# Redesigning a minibinder for a Hymenobacter carrier domain-containing protein

The target was a carrier domain-containing protein from Hymenobacter, possibly a single domain of it.

Target sequence: MKTDELQEQVFALVRKQVWHLRQPVLTPATHLTHDLGLDSVERVQLGIRLEYGLRIEIRDTEIGQWDTLADVLACVGRYLPAAAWPATLPLSHRQSA

Starting minibinder: DDERELRELRREIRKRREKERFEAMKLLMERFMRRRERRRRRRGREEEEEEEEEEARRFLRKLRKIADEMDGEYNEEFNEFYKMFEEIIRAR

All structures and binding effects described here were computed, not measured, and may be mistaken.

## The binder's first helix

The first mutant made three swaps in the binder's helix 1: R17→N, M25→R and L27→K. The starting design could not be placed reliably on the target, so the old residues had no known partners. The mutant ranked lower. Its own placement was also uncertain, leaving no contacts to explain why.

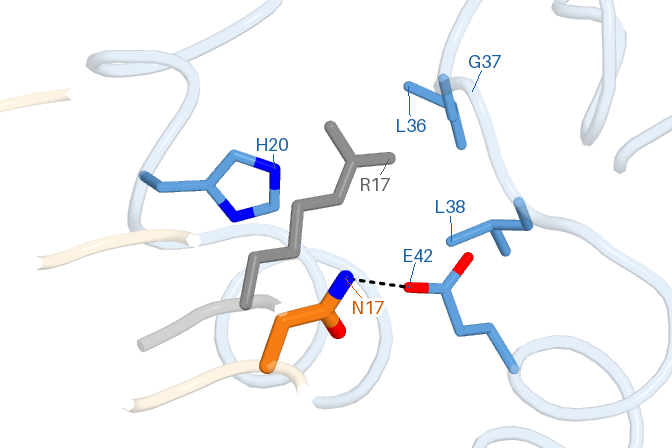
R17→N near target H20, L36 and E42, with the old side chain gray, the new one orange and target residues blue. These views use one predicted model apiece and draw its polar contacts as dashes; the discussion ignores those that don't recur across predictions.

I13→M, R21→W and L28→F put larger or more aromatic side chains on the same helix, again with no known contacts to lose. This mutant came out behind in the prediction. It found no dependable position either, and the starting design remained the running best.

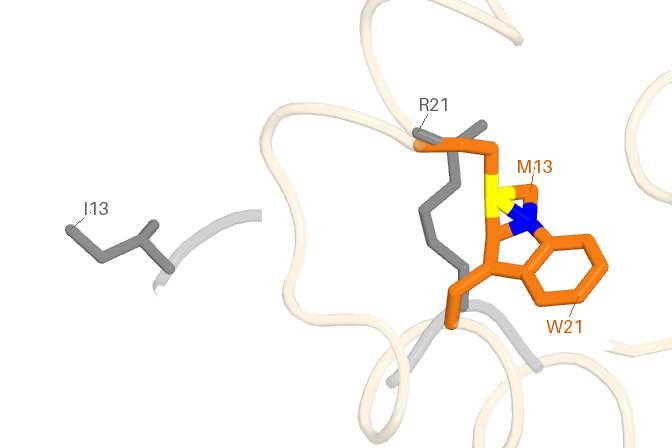
R21→W and I13→M, with the old binder laid onto the new pose and no target residue close enough to draw.

Next came L9→R and R17→K in helix 1, with K62→T in helix 2, none at a position with a known partner. The mutant ranked higher and became the running best. The binder now had a defined position, with K17 forming a salt bridge to the target's E42, while R9 and T62 made no lasting contact. That charge pair may have helped, although the contacts did not show why lysine should serve better than arginine.

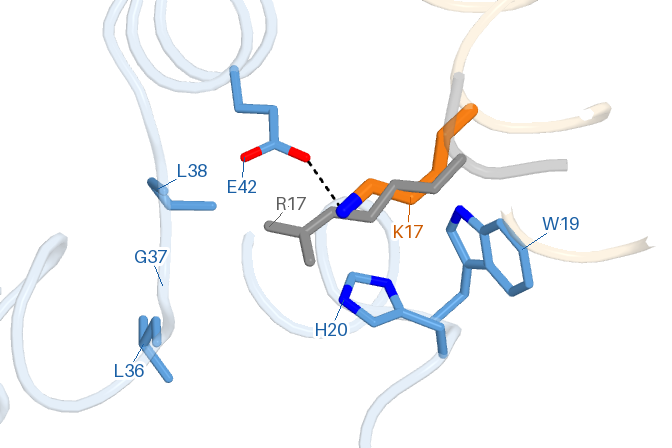
R17→K among target W19, H20, L36, G37, L38 and E42.

## Helix 1, from target D60 to W19

L27→R, R31→L and R35→K were tried together. L27 had rested on the target's I48. Both arginines had formed salt bridges with target E51 and D60 and hydrogen bonds to the backbone of I58, and R35 also lay against E57. The mutant ranked far worse and lost its defined position. Arginine's flat, charged tip can donate hydrogen bonds in several directions, a role that leucine cannot fill and lysine probably filled only in part.

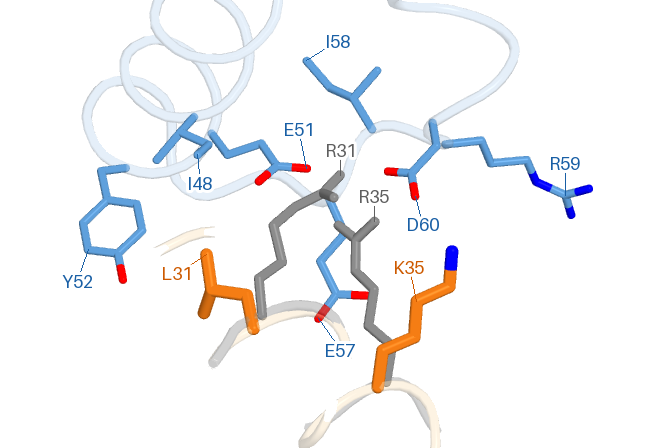
R35→K and R31→L near target E51, E57, I58 and D60, with the mutant laid onto the earlier design's pose.

The following mutant combined E3→S, A24→L and R38→Q. E3 had no partner, A24 touched the target's Q45, and R38 paired with target E57. These swaps were predicted to be beneficial and were carried forward. L24 still met Q45, Q38 hydrogen-bonded to E57, and the binder's R9 gained a hydrogen bond to the backbone of target H20. Leucine plausibly covered more surface than alanine while remaining comfortable in a helix.

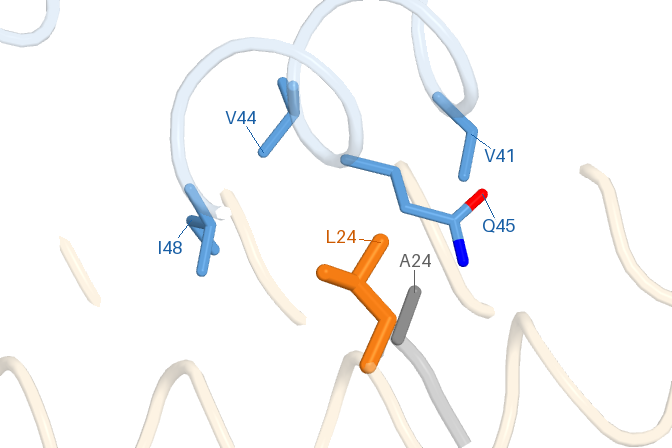
A24→L beside target V41, V44, Q45 and I48.

R16→K, L24→V and R34→F altered residues lying against the target's W19, Q45 and W85, respectively. The mutant fell far behind in the prediction, with no reliable placement. Valine branches close to the backbone and suits helices less well than alanine or leucine, which may have mattered, but the other swaps could equally have been responsible.

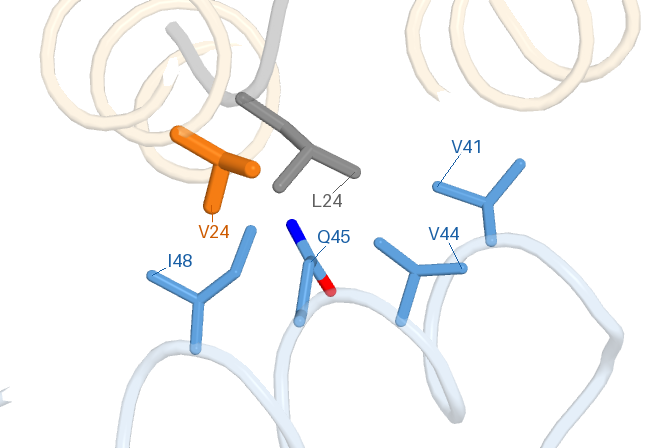
L24→V beside target V41, V44, Q45 and I48.

Another mutant carried I13→V, E20→A and R34→K. I13 had nestled against target W19 and H20, E20 had grazed W19 and Q45, and R34 had leaned on W85. It ranked much lower and could no longer be positioned with confidence. Even conservative swaps remove surface, and trimming these side chains may have left the target's rings poorly covered.

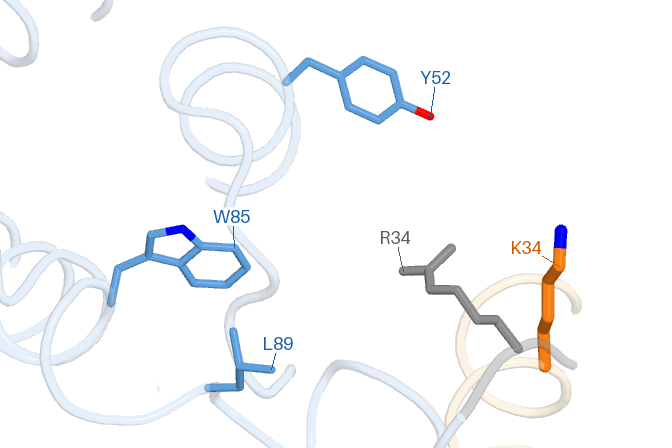
R34→K near target Y52, W85 and L89.

## Around target S40 and V41

R16→H was joined by I66→H and E69→R in helix 2. R16 had contacted the target's W19, and I66 its V41. E69 also touched V41 and hydrogen-bonded to S40, but sat near the like charge of target D39. The combination was predicted to impair binding, and the pose became uncertain. Any benefit from reversing that charge may have been outweighed by disturbing the S40 bond or placing polar histidine against V41.

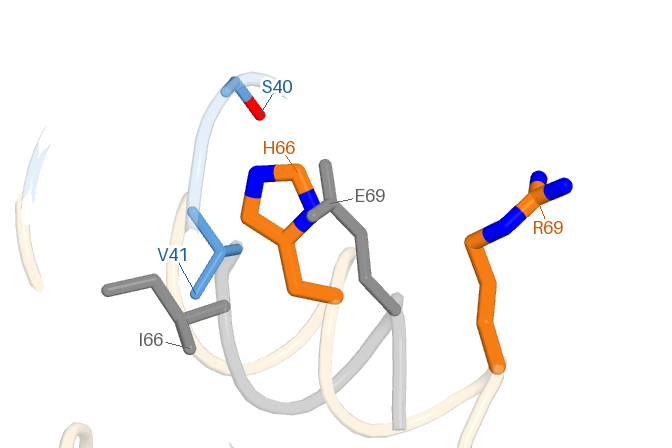
E69→R and I66→H beside target S40 and V41.

E69→K reversed the same charge, this time with I13→T and R21→I. I13 had covered target W19 and H20, while R21 had formed a salt bridge with D39 and lain across V41. The mutant ranked far lower, without a trustworthy pose. Isoleucine could not replace R21's charge, and threonine offered less nonpolar surface at position 13, so the lysine could not be blamed alone.

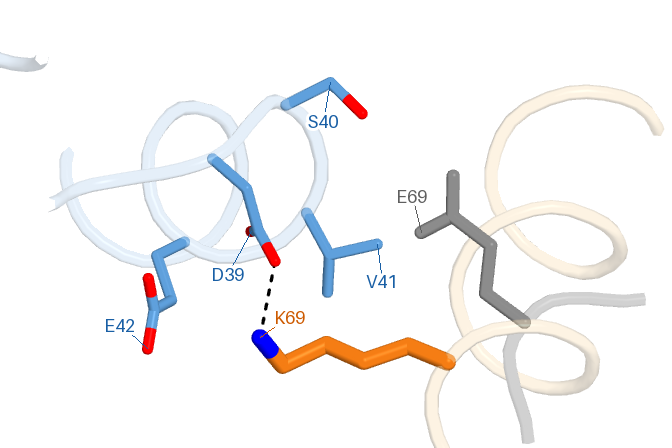
E69→K near target D39, S40, V41 and E42.

R45→G in a binder loop, E55→A in helix 2 and N75→M in helix 3 replaced residues with no regular target partner. This mutant came out ahead in the prediction and took over as the running best. The new residues also stayed clear of the target, so contacts did not explain the gain. An effect on the binder's own fold was one possibility.

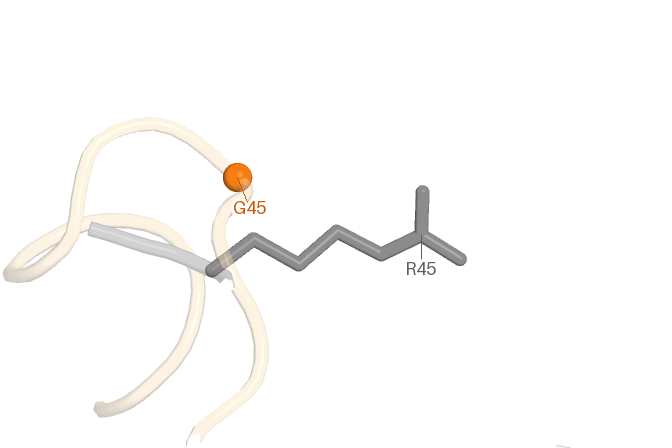
R45→G, with the old binder laid onto the new pose and no target residue within drawing range.

K65→E, A67→G and M70→L clustered at the end of helix 2 and the following loop. Only K65 had reached the target, brushing S40 and V41. The mutant was predicted to improve binding, and all three swaps were kept. E65 hydrogen-bonded to S40, while G67 and L70 made no sustained contact. The binder's T62 also met target V44, and E69 no longer crowded D39. A carboxylate is a good acceptor for serine, making the new bond a plausible contributor.

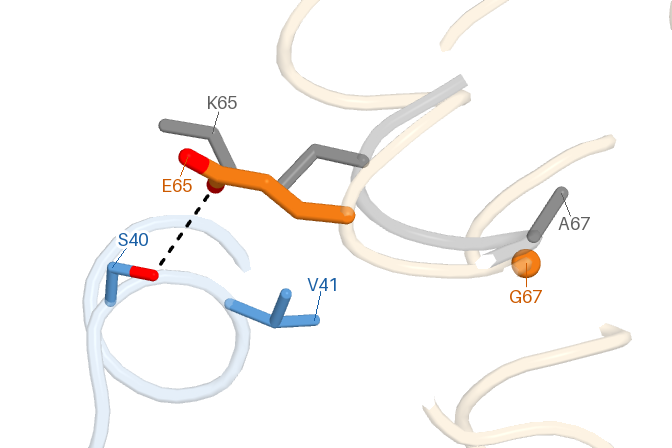
K65→E and A67→G near target S40 and V41.

## Across the target's W19, I48 and D60

R16→M, L28→A and Q38→L changed the binder's contacts with target W19, I48 and E57, respectively. The result ranked much worse. M16 still lay on W19, and E20 gained a hydrogen bond to it, but A28 only skimmed I48 and L38 could not hydrogen-bond to E57. The binder's R58 and T62 also lost their contacts with target D60 and V44. The likeliest costs were thinner nonpolar packing at I48 and the missing polar partner for E57.

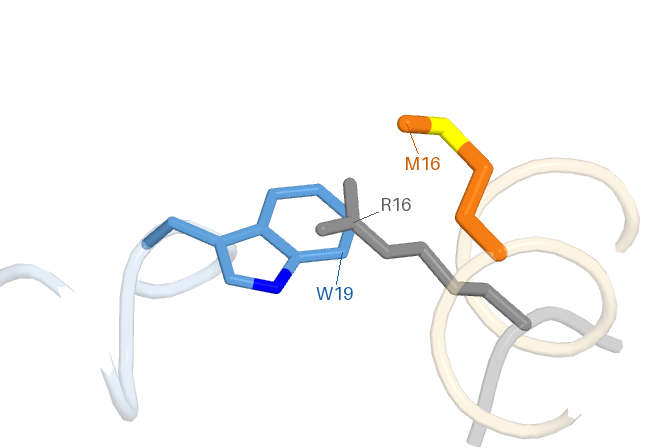
R16→M beside target W19.

E20→R, L24→F and R31→P followed. E20 had lightly touched target W19 and Q45, and L24 had sat against Q45. R31 had contacted I48 while bonding to E51, D60 and the I58 backbone. The swaps were predicted to be strongly deleterious, and no dependable pose remained. Proline removed those bonding groups and probably disrupted the helix, while phenylalanine may have been too bulky at position 24.

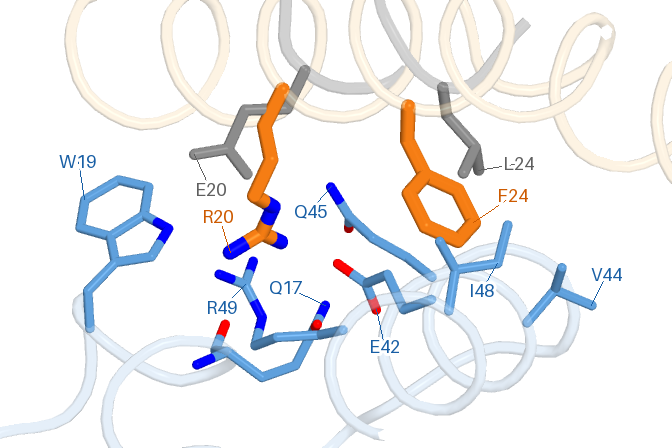
E20→R and L24→F near target W19, V44, Q45 and I48, with the mutant laid onto the earlier design's pose.

The next mutant had R9→I, R58→Y and I66→V. R9 had bonded to the target's H20 backbone, R58 had rested on D60 and T61, and I66 on V41. It came out far behind in the prediction. Y58 stayed on D60 and hydrogen-bonded to its backbone, and the binder's R35 regained contact with E57. However, I9 lost the target, V66 scarcely reached V41, E65 lost its S40 bond, and E69 again approached D39. The loosening around target S40 and V41 and the lost H20 bond probably outweighed the additions.

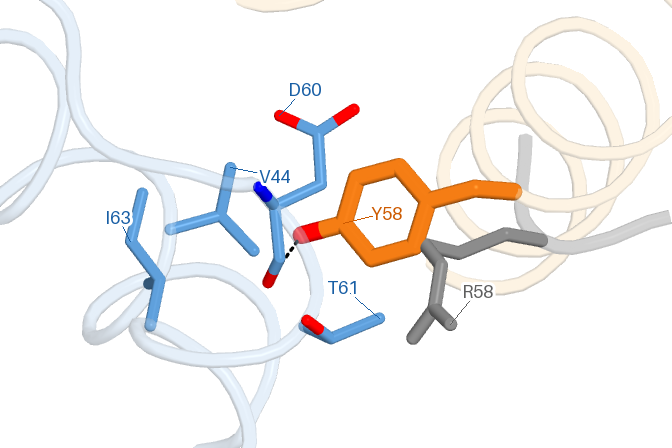
R58→Y near target V44, D60, T61 and I63.

E18→N in helix 1, with F59→V and R61→A in helix 2, involved no residue in regular contact with the target. The mutant ranked better and became the running best. The new side chains made no contacts either. Elsewhere, E65 settled against target V41, but T62 left V44, and like charges drew close between binder R9 and target R22 and between binder E69 and target D39. These mixed shifts gave no clear explanation.

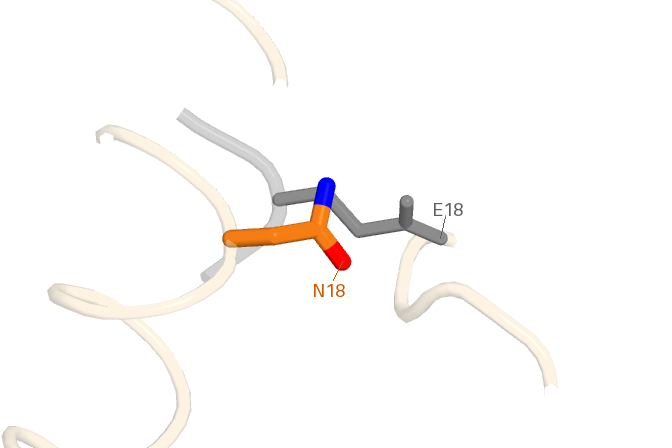
E18→N, with no target residue near enough to show.

## The edges and charged patches of the interface

L27→Q was combined with G72→P and M84→R in helix 3. L27 by then only brushed target I48 and Y52, and the other two had no partners. The mutant was predicted to be neutral and was not kept. Q27 made the same light contacts, and K17 gained a hydrogen bond to target H20. Position 27 seemed peripheral enough to accept an uncharged polar residue.

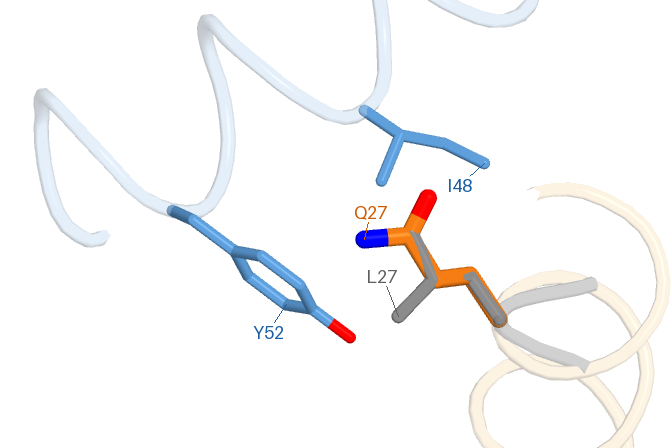
L27→Q beside target I48 and Y52.

In the mutant with R16→Q, R40→A and E52→N, only R16 had touched the target, at W19. It ranked about level with the running best, which stayed in place. Q16 kept the W19 contact, A40 and N52 made none, and the binder's E69 moved away from target D39. Position 16 apparently did not need a charge, suggesting that earlier losses involving it may have come from the accompanying swaps.

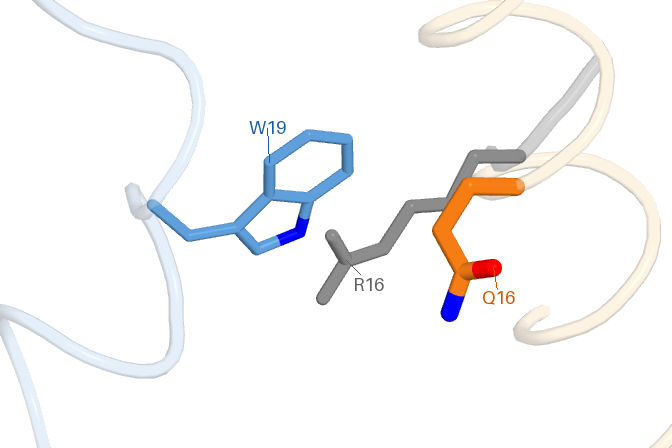
R16→Q beside target W19.

R9→K, R21→P and R58→K replaced three arginines. R9 had bonded to the target's H20 backbone near R22, and R58 had contacted D60 and T61. R21 now bridged both D39 and E42 while lying on V41. The mutant ranked far worse, and its placement became unreliable. The lysines preserved charge, so suspicion fell mainly on proline, which removed salt bridges and likely distorted helix 1.

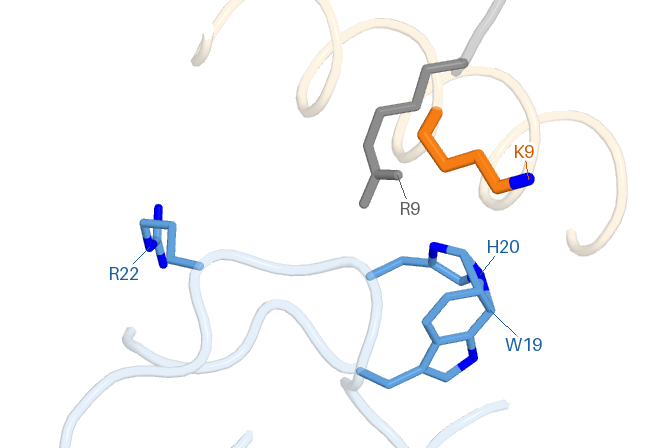
R9→K near target W19, H20 and R22.

K17→L, R21→Y and R31→L put uncharged side chains in helix 1. K17 had touched target H20 and paired with E42, R21 had paired with D39 and E42, and R31 with E51 and D60. This was predicted to impair binding severely, and no clear pose survived. Both acidic patches lost positive partners, which nonpolar or aromatic surface presumably could not replace.

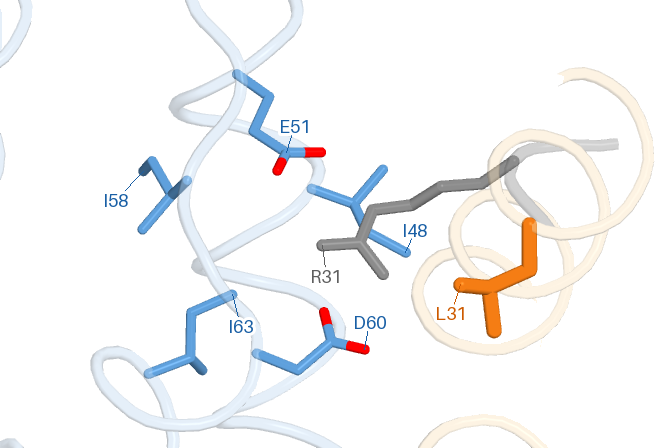
R31→L near target I48, E51, I58 and D60, with the mutant laid onto the earlier design's pose.

## What the target wants from a binder

The best design overall was the mutant that added E18→N, F59→V and R61→A to the swaps already kept. It ranked far higher than the start and had a confidently predicted interface.

Final minibinder: DDSRELRERRREIRKRKNKERFELMKLLMERFMRRREQRRRRRGGEEEEEEEEEAARRVLATLREIGDELDGEYMEEFNEFYKMFEEIIRAR

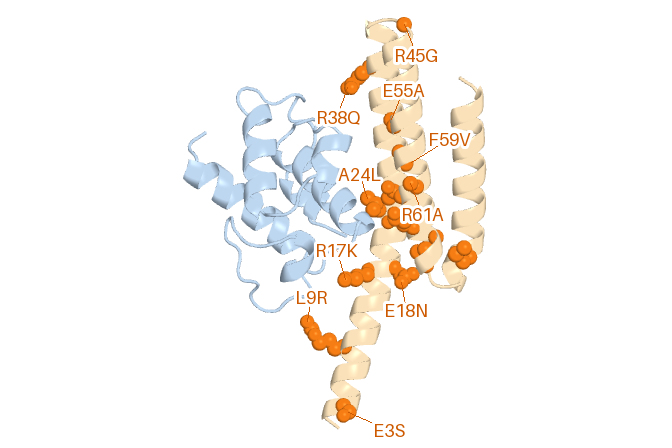
The whole final complex, with the target pale blue, the binder pale orange and side chains that differ from the start as orange spheres.

Because swaps always came in groups, each position's role remained an inference. The predictions favored a long helix presenting positive charge to two acidic patches: binder K17 and R21 at target D39 and E42, and binder R31 and R35 at target E51, D60 and the I58 backbone. Binder R34 and Q38 supplied a charge and a hydrogen bond to target E57, while R9 reached the target's H20 backbone.

They also favored aliphatic side chains with enough reach: binder I13 against target W19 and H20, L24 against Q45, L28 against I48, and I66 against V41. In helix 2, E65 offered an acceptor to target S40, and R58 lay along target D60 and T61. Binder positions 16 and 27 tolerated glutamine.

The predictions disfavored mutants that removed charge from binder positions 17, 21 or 31, put proline in helix 1, shortened the aliphatic contacts, or placed aromatic rings at 21, 24 or 28. They gave no support to making binder position 69 positive, despite the nearby target D39.